Q: What surface of the target does this minibinder cover? The target is a UPF0033 domain-containing protein from Alphaproteobacteria.

Target sequence: MAMTKSFRSWENNMDEPWVVHDLTGLKCPLMSIMLERKIAEKADLYIQVISDAALAEIDIPMTLKKCGYVVVDHWGQKPQYFRAEMSDFPKVDASHGCDS

Starting binder: RRRIRRVARRIARRLDRNRDNPRRAMAEVRRELSDEIEELKRDDDEEAQELGFALEYALENDDVERLIVYVDAFIGQ

Computed backbone of the complex, before any changes:
Amino acid sequence: MAMTKSFRSWENNMDEPWVVHDLTGLKCPLMSIMLERKIAEKADLYIQVISDAALAEIDIPMTLKKCGYVVVDHWGQKPQYFRAEMSDFPKVDASHGCDS
Amino acid sequence: RRRIRRVARRIARRLDRNRDNPRRAMAEVRRELSDEIEELKRDDDEEAQELGFALEYALENDDVERLIVYVDAFIGQ
């Protein structure tokens, strides 16, 4: 893929793949609810979640895994940062995963 | 705090006793442990407060998987 900074001025910006969801100031469970909604509205391939909640290290990974992401990086203490990549490809009609 | 682990263990026992009926487990937790959950919500420790609200949310929505995740996280410490 050629350099596309001027070509793709909308959402598909390869120079900065991590879409930031800043959830600081939110606590569990509202934090989980809000994160789920943000992902449901727009399921970006690479996201970074920021949280200062006491249960962030439990709640954020749980929510991300539920939404099909794999957590690939985690750092910080207040706030904490989580980076996740979409692990599950959209399966149009194979949500039942016929591989048993 | 240790109160968190105590509440988590009590919830875990009810989940275990009702392995075949998660809804009954949730109903037992709601009925028998609501006072302890309210105490968590009133705790001045941030972790306890958030857990109290998180447990309440899971119960209100019959979200047994969420309940299990929170319980396992604190028992496994």
């Amino acid at each position: 893929m050629a350099m596309t900074k001027s070509f793709r001025s909308w959402e598909n910006n390869m120079d900065e793949p991590w879409v930031v969801h800043d959830l600081t100031g939110l606590k569990c469970p509202l934090m989980s609810i809000m994160l789920e909604r943000k992902i449901a509205e727009k399921a970006d391939l690479y996201i970074q979640v920021i949280s200062d909640a006491a249960l962030a290290e439990i709640d954020i990974p749980m929510t991300l895994k539920k939404c099909g992401y794999v957590v690939v990086d985690h750092w910080g203490q207040k706030p904490q940062y989580f980076r996740a990549e979409m692990s599950d490809f959209p399966k149009v009609d194979a949500s039942h995963g016929c591989d048993s | 705090r240790r109160r968190i682990r105590r509440v988590a263990r009590r919830i875990a026992r009810r989940l275990d006793r009702n392995r075949d009926n998660p809804r009954r487990a949730m109903a037992e937790v709601r009925r028998e442990l609501s006072d302890e959950i309210e105490e968590l919500k009133r705790d001045d420790d941030e972790e306890a407060q958030e857990l109290g609200f998180a447990l309440e949310y899971a119960l209100e929505n019959d979200d047994v998987e969420r309940l299990i995740v929170y319980v396992d996280a604190f028992i496994g410490q």

A: It covers a largely nonpolar patch of loops and helices, including target C28, P29, I33, A54, L55, I58 and M62, along with the charged K27, E36 and D59. The binder lays its third and fourth helices across it. Every structure and binding effect described here is computed, not measured.

Q: Does a mutant with binder substitutions E47L and D62Y bind less or more avidly than the start?

A: More avidly, by prediction, and both are carried forward. In helix 3, E47 only grazes target A54 and L55, whereas leucine settles against these nonpolar residues. Loop position 62 has no lasting target contact before or after. Meanwhile, binder E50 loses a hydrogen bond to the target's C28 backbone, and L51 eases off target L55. The leucine plausibly helps, but neither substitution is tested alone.

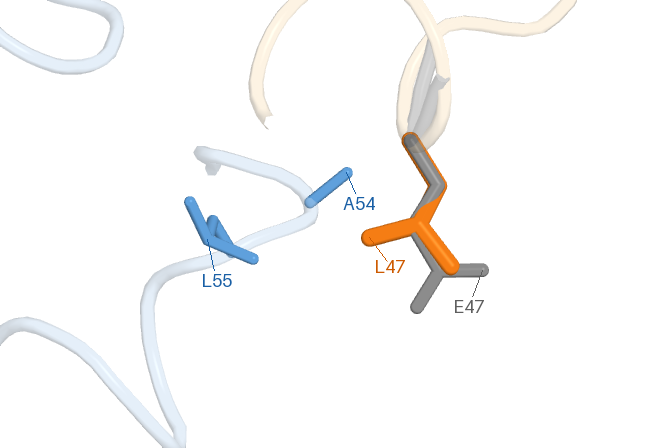
E47L beside target A54 and L55, with the old side chain gray, the new one orange and target residues blue. Dashes in these pictures mark polar contacts in a single prediction; some don't hold up in repeat predictions, and the text doesn't count them.

Q: Should I expect R66Q to leave binding intact, or change it?

A: Expect a large change for the worse. Binder R66, in helix 4, forms salt bridges with target E36 and D59 and leans on M62, though near the target's like-charged K66. With glutamine, no reliable bound arrangement emerges, perhaps because a shorter, neutral side chain cannot replace those bridges.

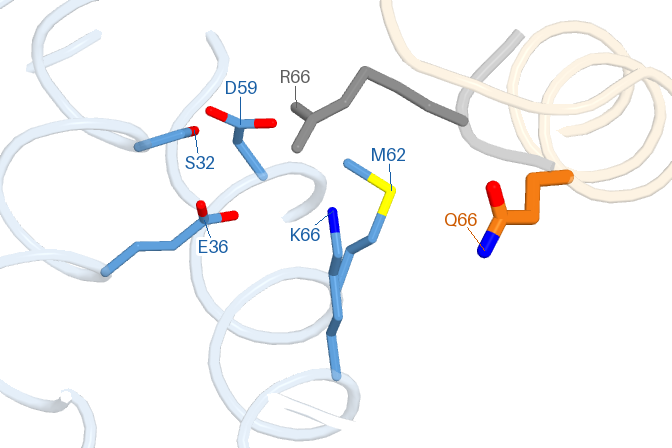
R66Q laid onto the earlier design's pose, near target E36, D59, M62 and K66.

Q: How does D45P fare against the best design so far?

A: It fares far worse in the predictions. Neither residue at this loop position steadily touches the target. Binder L51 regains its packing against target L55, but E50 loses its hydrogen bond to that residue's backbone. Proline restricts the chain and may shift the helix that follows, though the contacts leave the cause uncertain.

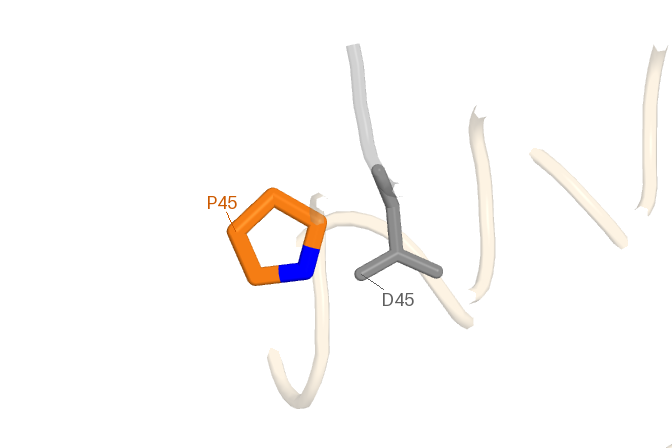
D45P, with no target residue close enough to be drawn.

Q: Might the L51K mutant be expected to bind more poorly?

A: Yes, much poorer binding is expected. L51, in helix 3, only brushes target L55, yet the lysine mutant has no dependable placement. So light a contact hardly explains this; a charge may be costly beside that nonpolar surface, or may disturb the binder's own packing.

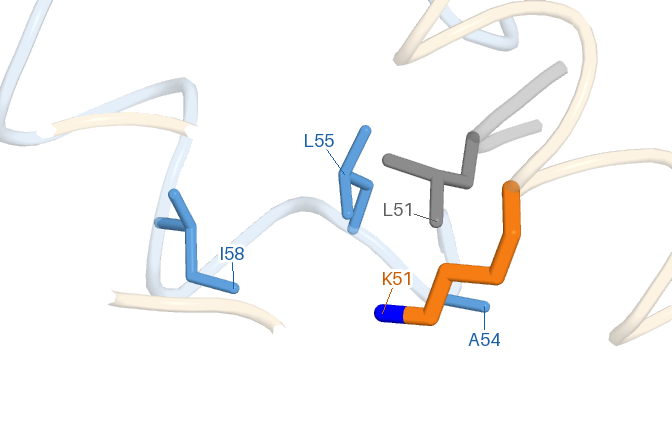
L51K laid onto the earlier design's pose, near target A54, L55 and I58.

Q: With E50D and R66K together, is binding less or more avid?

A: Less avid, as modelled. In helix 3, E50 lies against target K27, A53, A54 and L55 and hydrogen-bonds to the A54 and L55 backbone. The shorter aspartate gains a salt bridge with K27 but loses the L55 bond. Lysine at binder position 66 still meets target M62, without the bridges to E36 and D59. Keeping the charges is apparently not enough, although the blame cannot be divided between the substitutions.

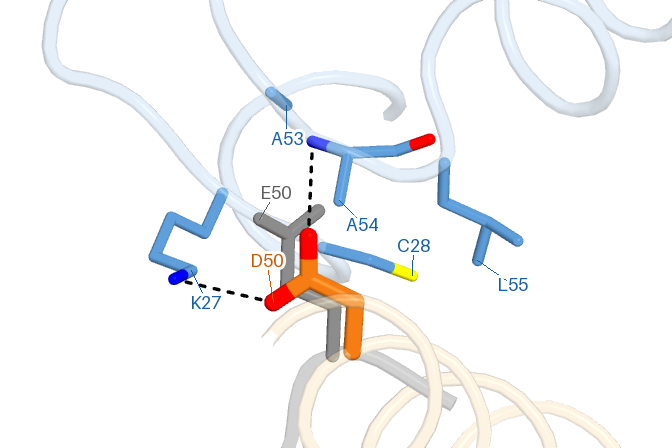
E50D with target K27, C28, A53, A54 and L55.

Q: Would E50M preserve binding, or change it?

A: It is predicted to change it greatly, for the worse. No convincing complex forms. Methionine has roughly glutamate's reach but lacks the carboxylate that accepts hydrogen bonds from the target's backbone, which suggests that filling the space is insufficient.

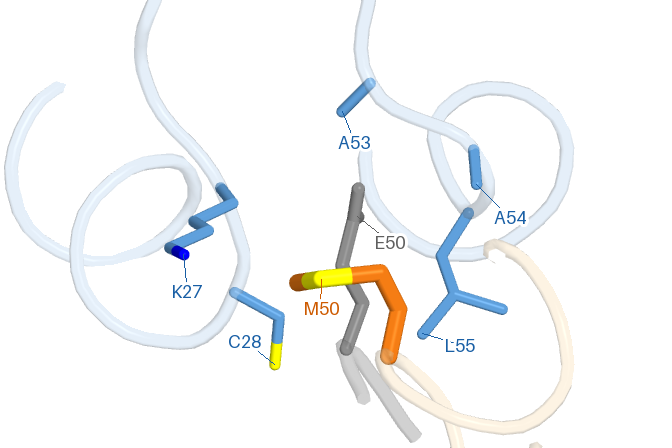
E50M with target K27, C28, A53, A54 and L55.

Q: How does E50F compare with the best design so far?

A: It is predicted to fare far worse, again without a trustworthy pose. An aromatic ring cannot reproduce glutamate's bonds to the backbone of target A54 and L55, and its bulk may crowd that loop.

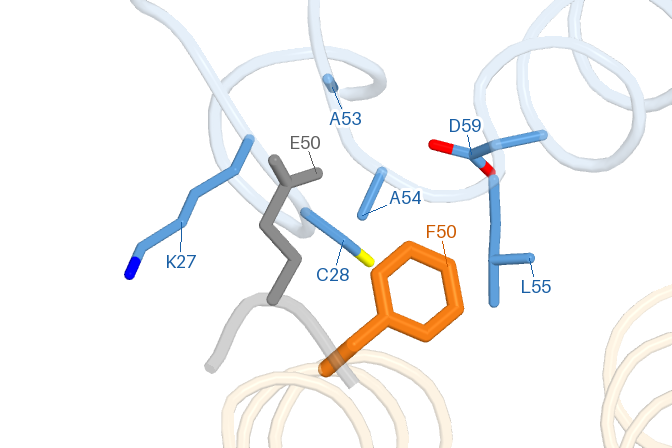
E50F with target K27, C28, A53, A54, L55 and D59.

Q: Might F53D weaken binding?

A: No; it is predicted to bind better, and the substitution is kept. F53, in helix 3, skims target C28 and P29, while aspartate makes no persistent target contact. The contacts do not explain the gain. Possibly a polar residue suits this marginal position better than a scarcely used hydrophobic ring.

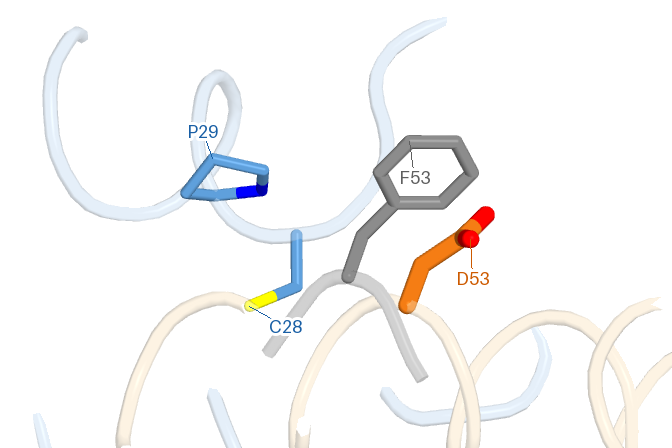
F53D near target C28 and P29.

Q: Does the Y70F mutant bind less or more avidly than that new design?

A: Far less avidly, by prediction. Y70, in helix 4, rests against target L55, I58, D59 and M62 and hydrogen-bonds to D59. Phenylalanine keeps the packing and even reaches target C28, but loses the bond. The missing hydroxyl probably matters because the ring now covers an acidic group without offering it a partner.

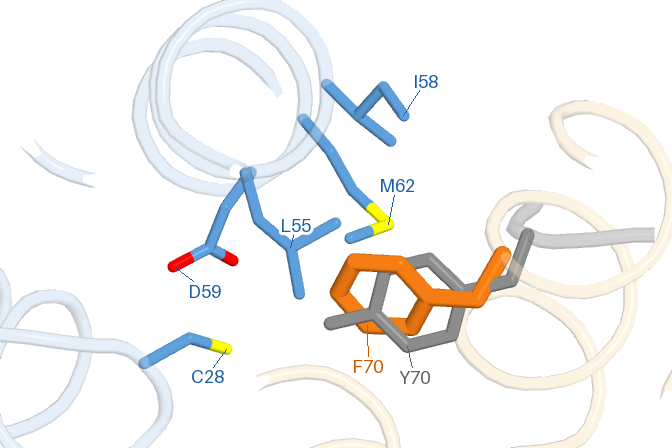
Y70F among target C28, L55, I58, D59 and M62.

Q: Should L47Y with E50V leave binding intact?

A: No, expect it to become much worse. The mutant cannot be placed with confidence. L47 had nestled against target A54 and L55, while E50 bonded to their backbone, which valine's side chain cannot do. That fits the other results at position 50, but the larger tyrosine could also contribute.

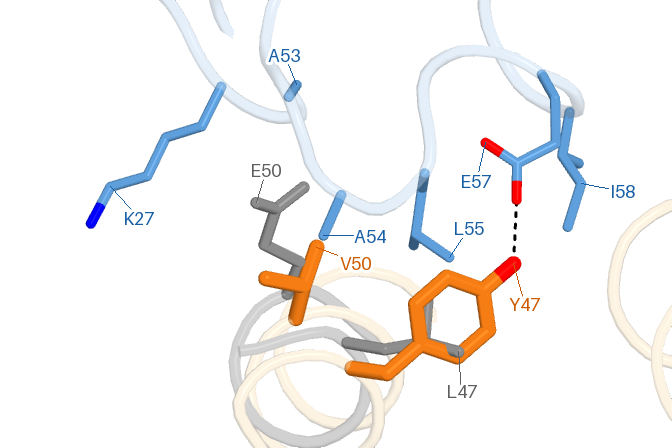
E50V and L47Y near target K27, A53, A54, L55, E57 and I58.

Q: How does Y70N fare?

A: Far worse, as computed. The small asparagine only grazes target L55, I58 and M62 and makes no bond to D59. It appears to give up both the ring's packing and its polar contact.

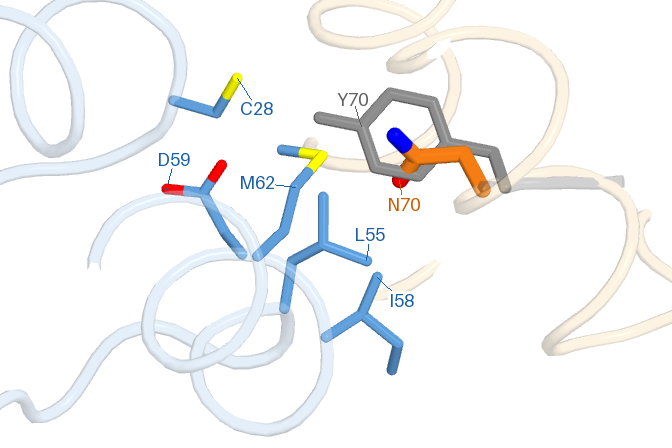
Y70N among target C28, L55, I58, D59 and M62.

Q: Is poorer binding expected from A54S in the binder?

A: No; better binding is expected, and this becomes the best design so far. The helix 3 alanine sits against target C28, whereas serine lightly touches C28, P29, L55 and D59. Binder E50 now packs against target C28 and regains the bond to its backbone. Binder D63 loses a salt bridge with target K66, and Y70 loses its packing against target M62. The improved seating of E50 may outweigh those losses.

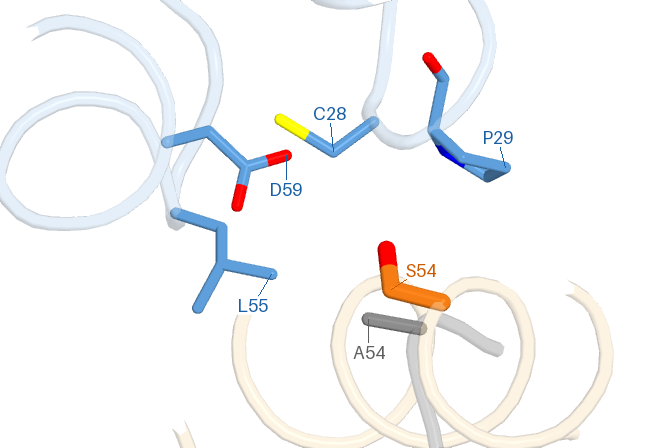
Binder A54S near target C28, P29, L55 and D59.

Q: Does E50K make that design bind less or more avidly?

A: Much less avidly, the prediction says, with no credible docking. E50 now hydrogen-bonds to the backbone of target C28, A54 and L55. Lysine's side chain cannot accept such bonds, and it would probably bring positive charge close to target K27.

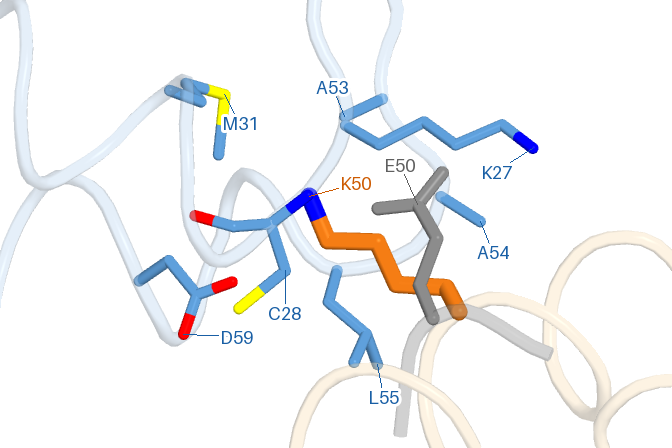
E50K with nearby target residues, including K27, C28, A54 and L55.

Q: With binder S54 in place, does Y70N leave binding intact, or change it?

A: It changes predicted binding sharply for the worse. This time asparagine does hydrogen-bond to target D59, but tyrosine's packing against L55, I58 and D59 is gone, and binder E50 no longer packs against target C28. Taken with Y70F, this suggests that the position needs the ring and the hydrogen bond together.

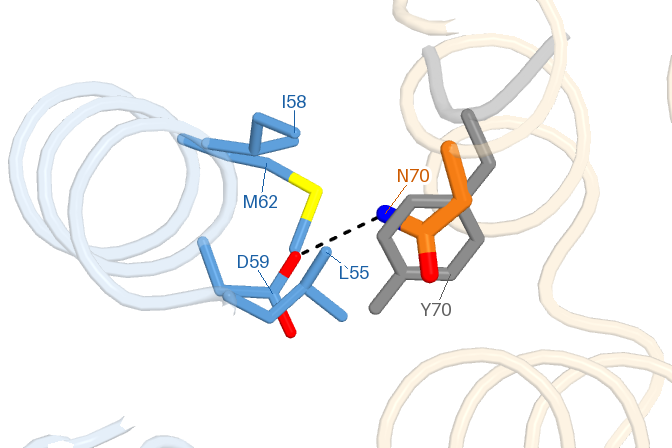
Y70N with target L55, I58, D59 and M62.

Q: How does L51F fare against the best design so far?

A: About equally in the predictions, so leucine stays. Either side chain merely brushes target L55. Given the lysine result, nonpolar character seems to matter more here than exact shape.

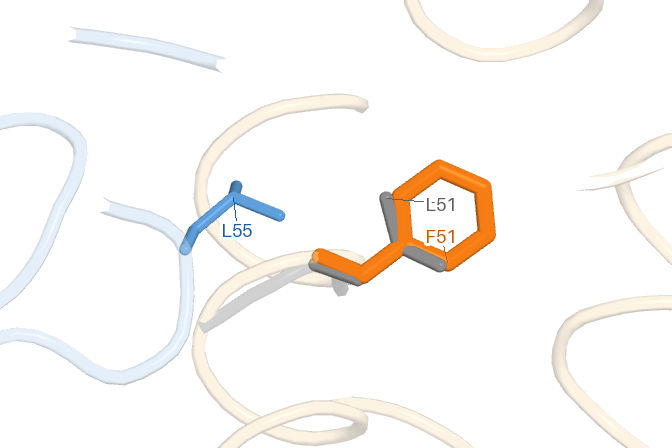
L51F beside target L55.

Q: Might the Y57F mutant bind more poorly?

A: No; predicted binding is similar, and tyrosine is retained. Both rings at this helix 3 position lie against target P29 and I33. The hydroxyl looks dispensable beside these nonpolar partners, unlike that of binder Y70 beside an aspartate.

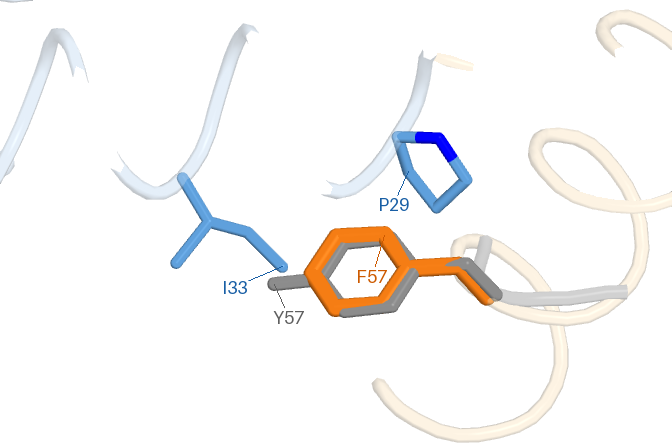
Y57F against target P29 and I33.

Q: Which design is best overall?

A: The one carrying E47L, F53D, A54S and D62Y. It is predicted to bind far better than the start, and its interface is modelled with confidence.

Final binder: RRRIRRVARRIARRLDRNRDNPRRAMAEVRRELSDEIEELKRDDDELAQELGDSLEYALENYDVERLIVYVDAFIGQ

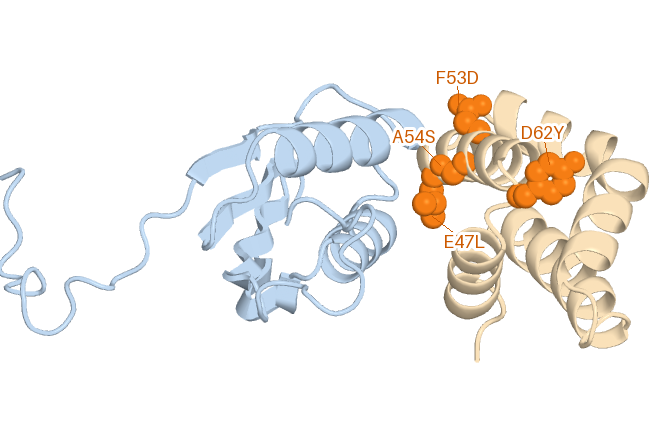
The whole final complex, with the target pale blue, the binder pale orange and side chains that differ from the start as orange spheres.

Q: What does this target want from a binder?

A: The predictions favor well-placed polar groups amid nonpolar packing. At binder position 50, that means glutamate, reaching the backbone of target C28, A54 and L55. At 70 it means tyrosine, covering target L55 and I58 while bonding to D59. At 66 it means arginine, pairing with target D59 and resting on M62.

Around these, an aromatic ring at binder position 57 meets target P29 and I33, and L47 meets target A54 and L55, though its benefit is seen only alongside D62Y. Binder V69, A73 and F74 cover the patch formed by target L55, I58 and M62, and binder E46 pairs with target K78, but these positions are not varied. Where contact is light or absent, the predictions prefer serine to alanine at binder position 54 and aspartate to phenylalanine at 53, and accept leucine or phenylalanine at 51.

They argue against nonpolar or positive residues at 50, losing either ring or hydroxyl at 70, glutamine at 66, lysine at 51 and proline at 45. Those last two suggest that a position with little target contact is not necessarily free to change.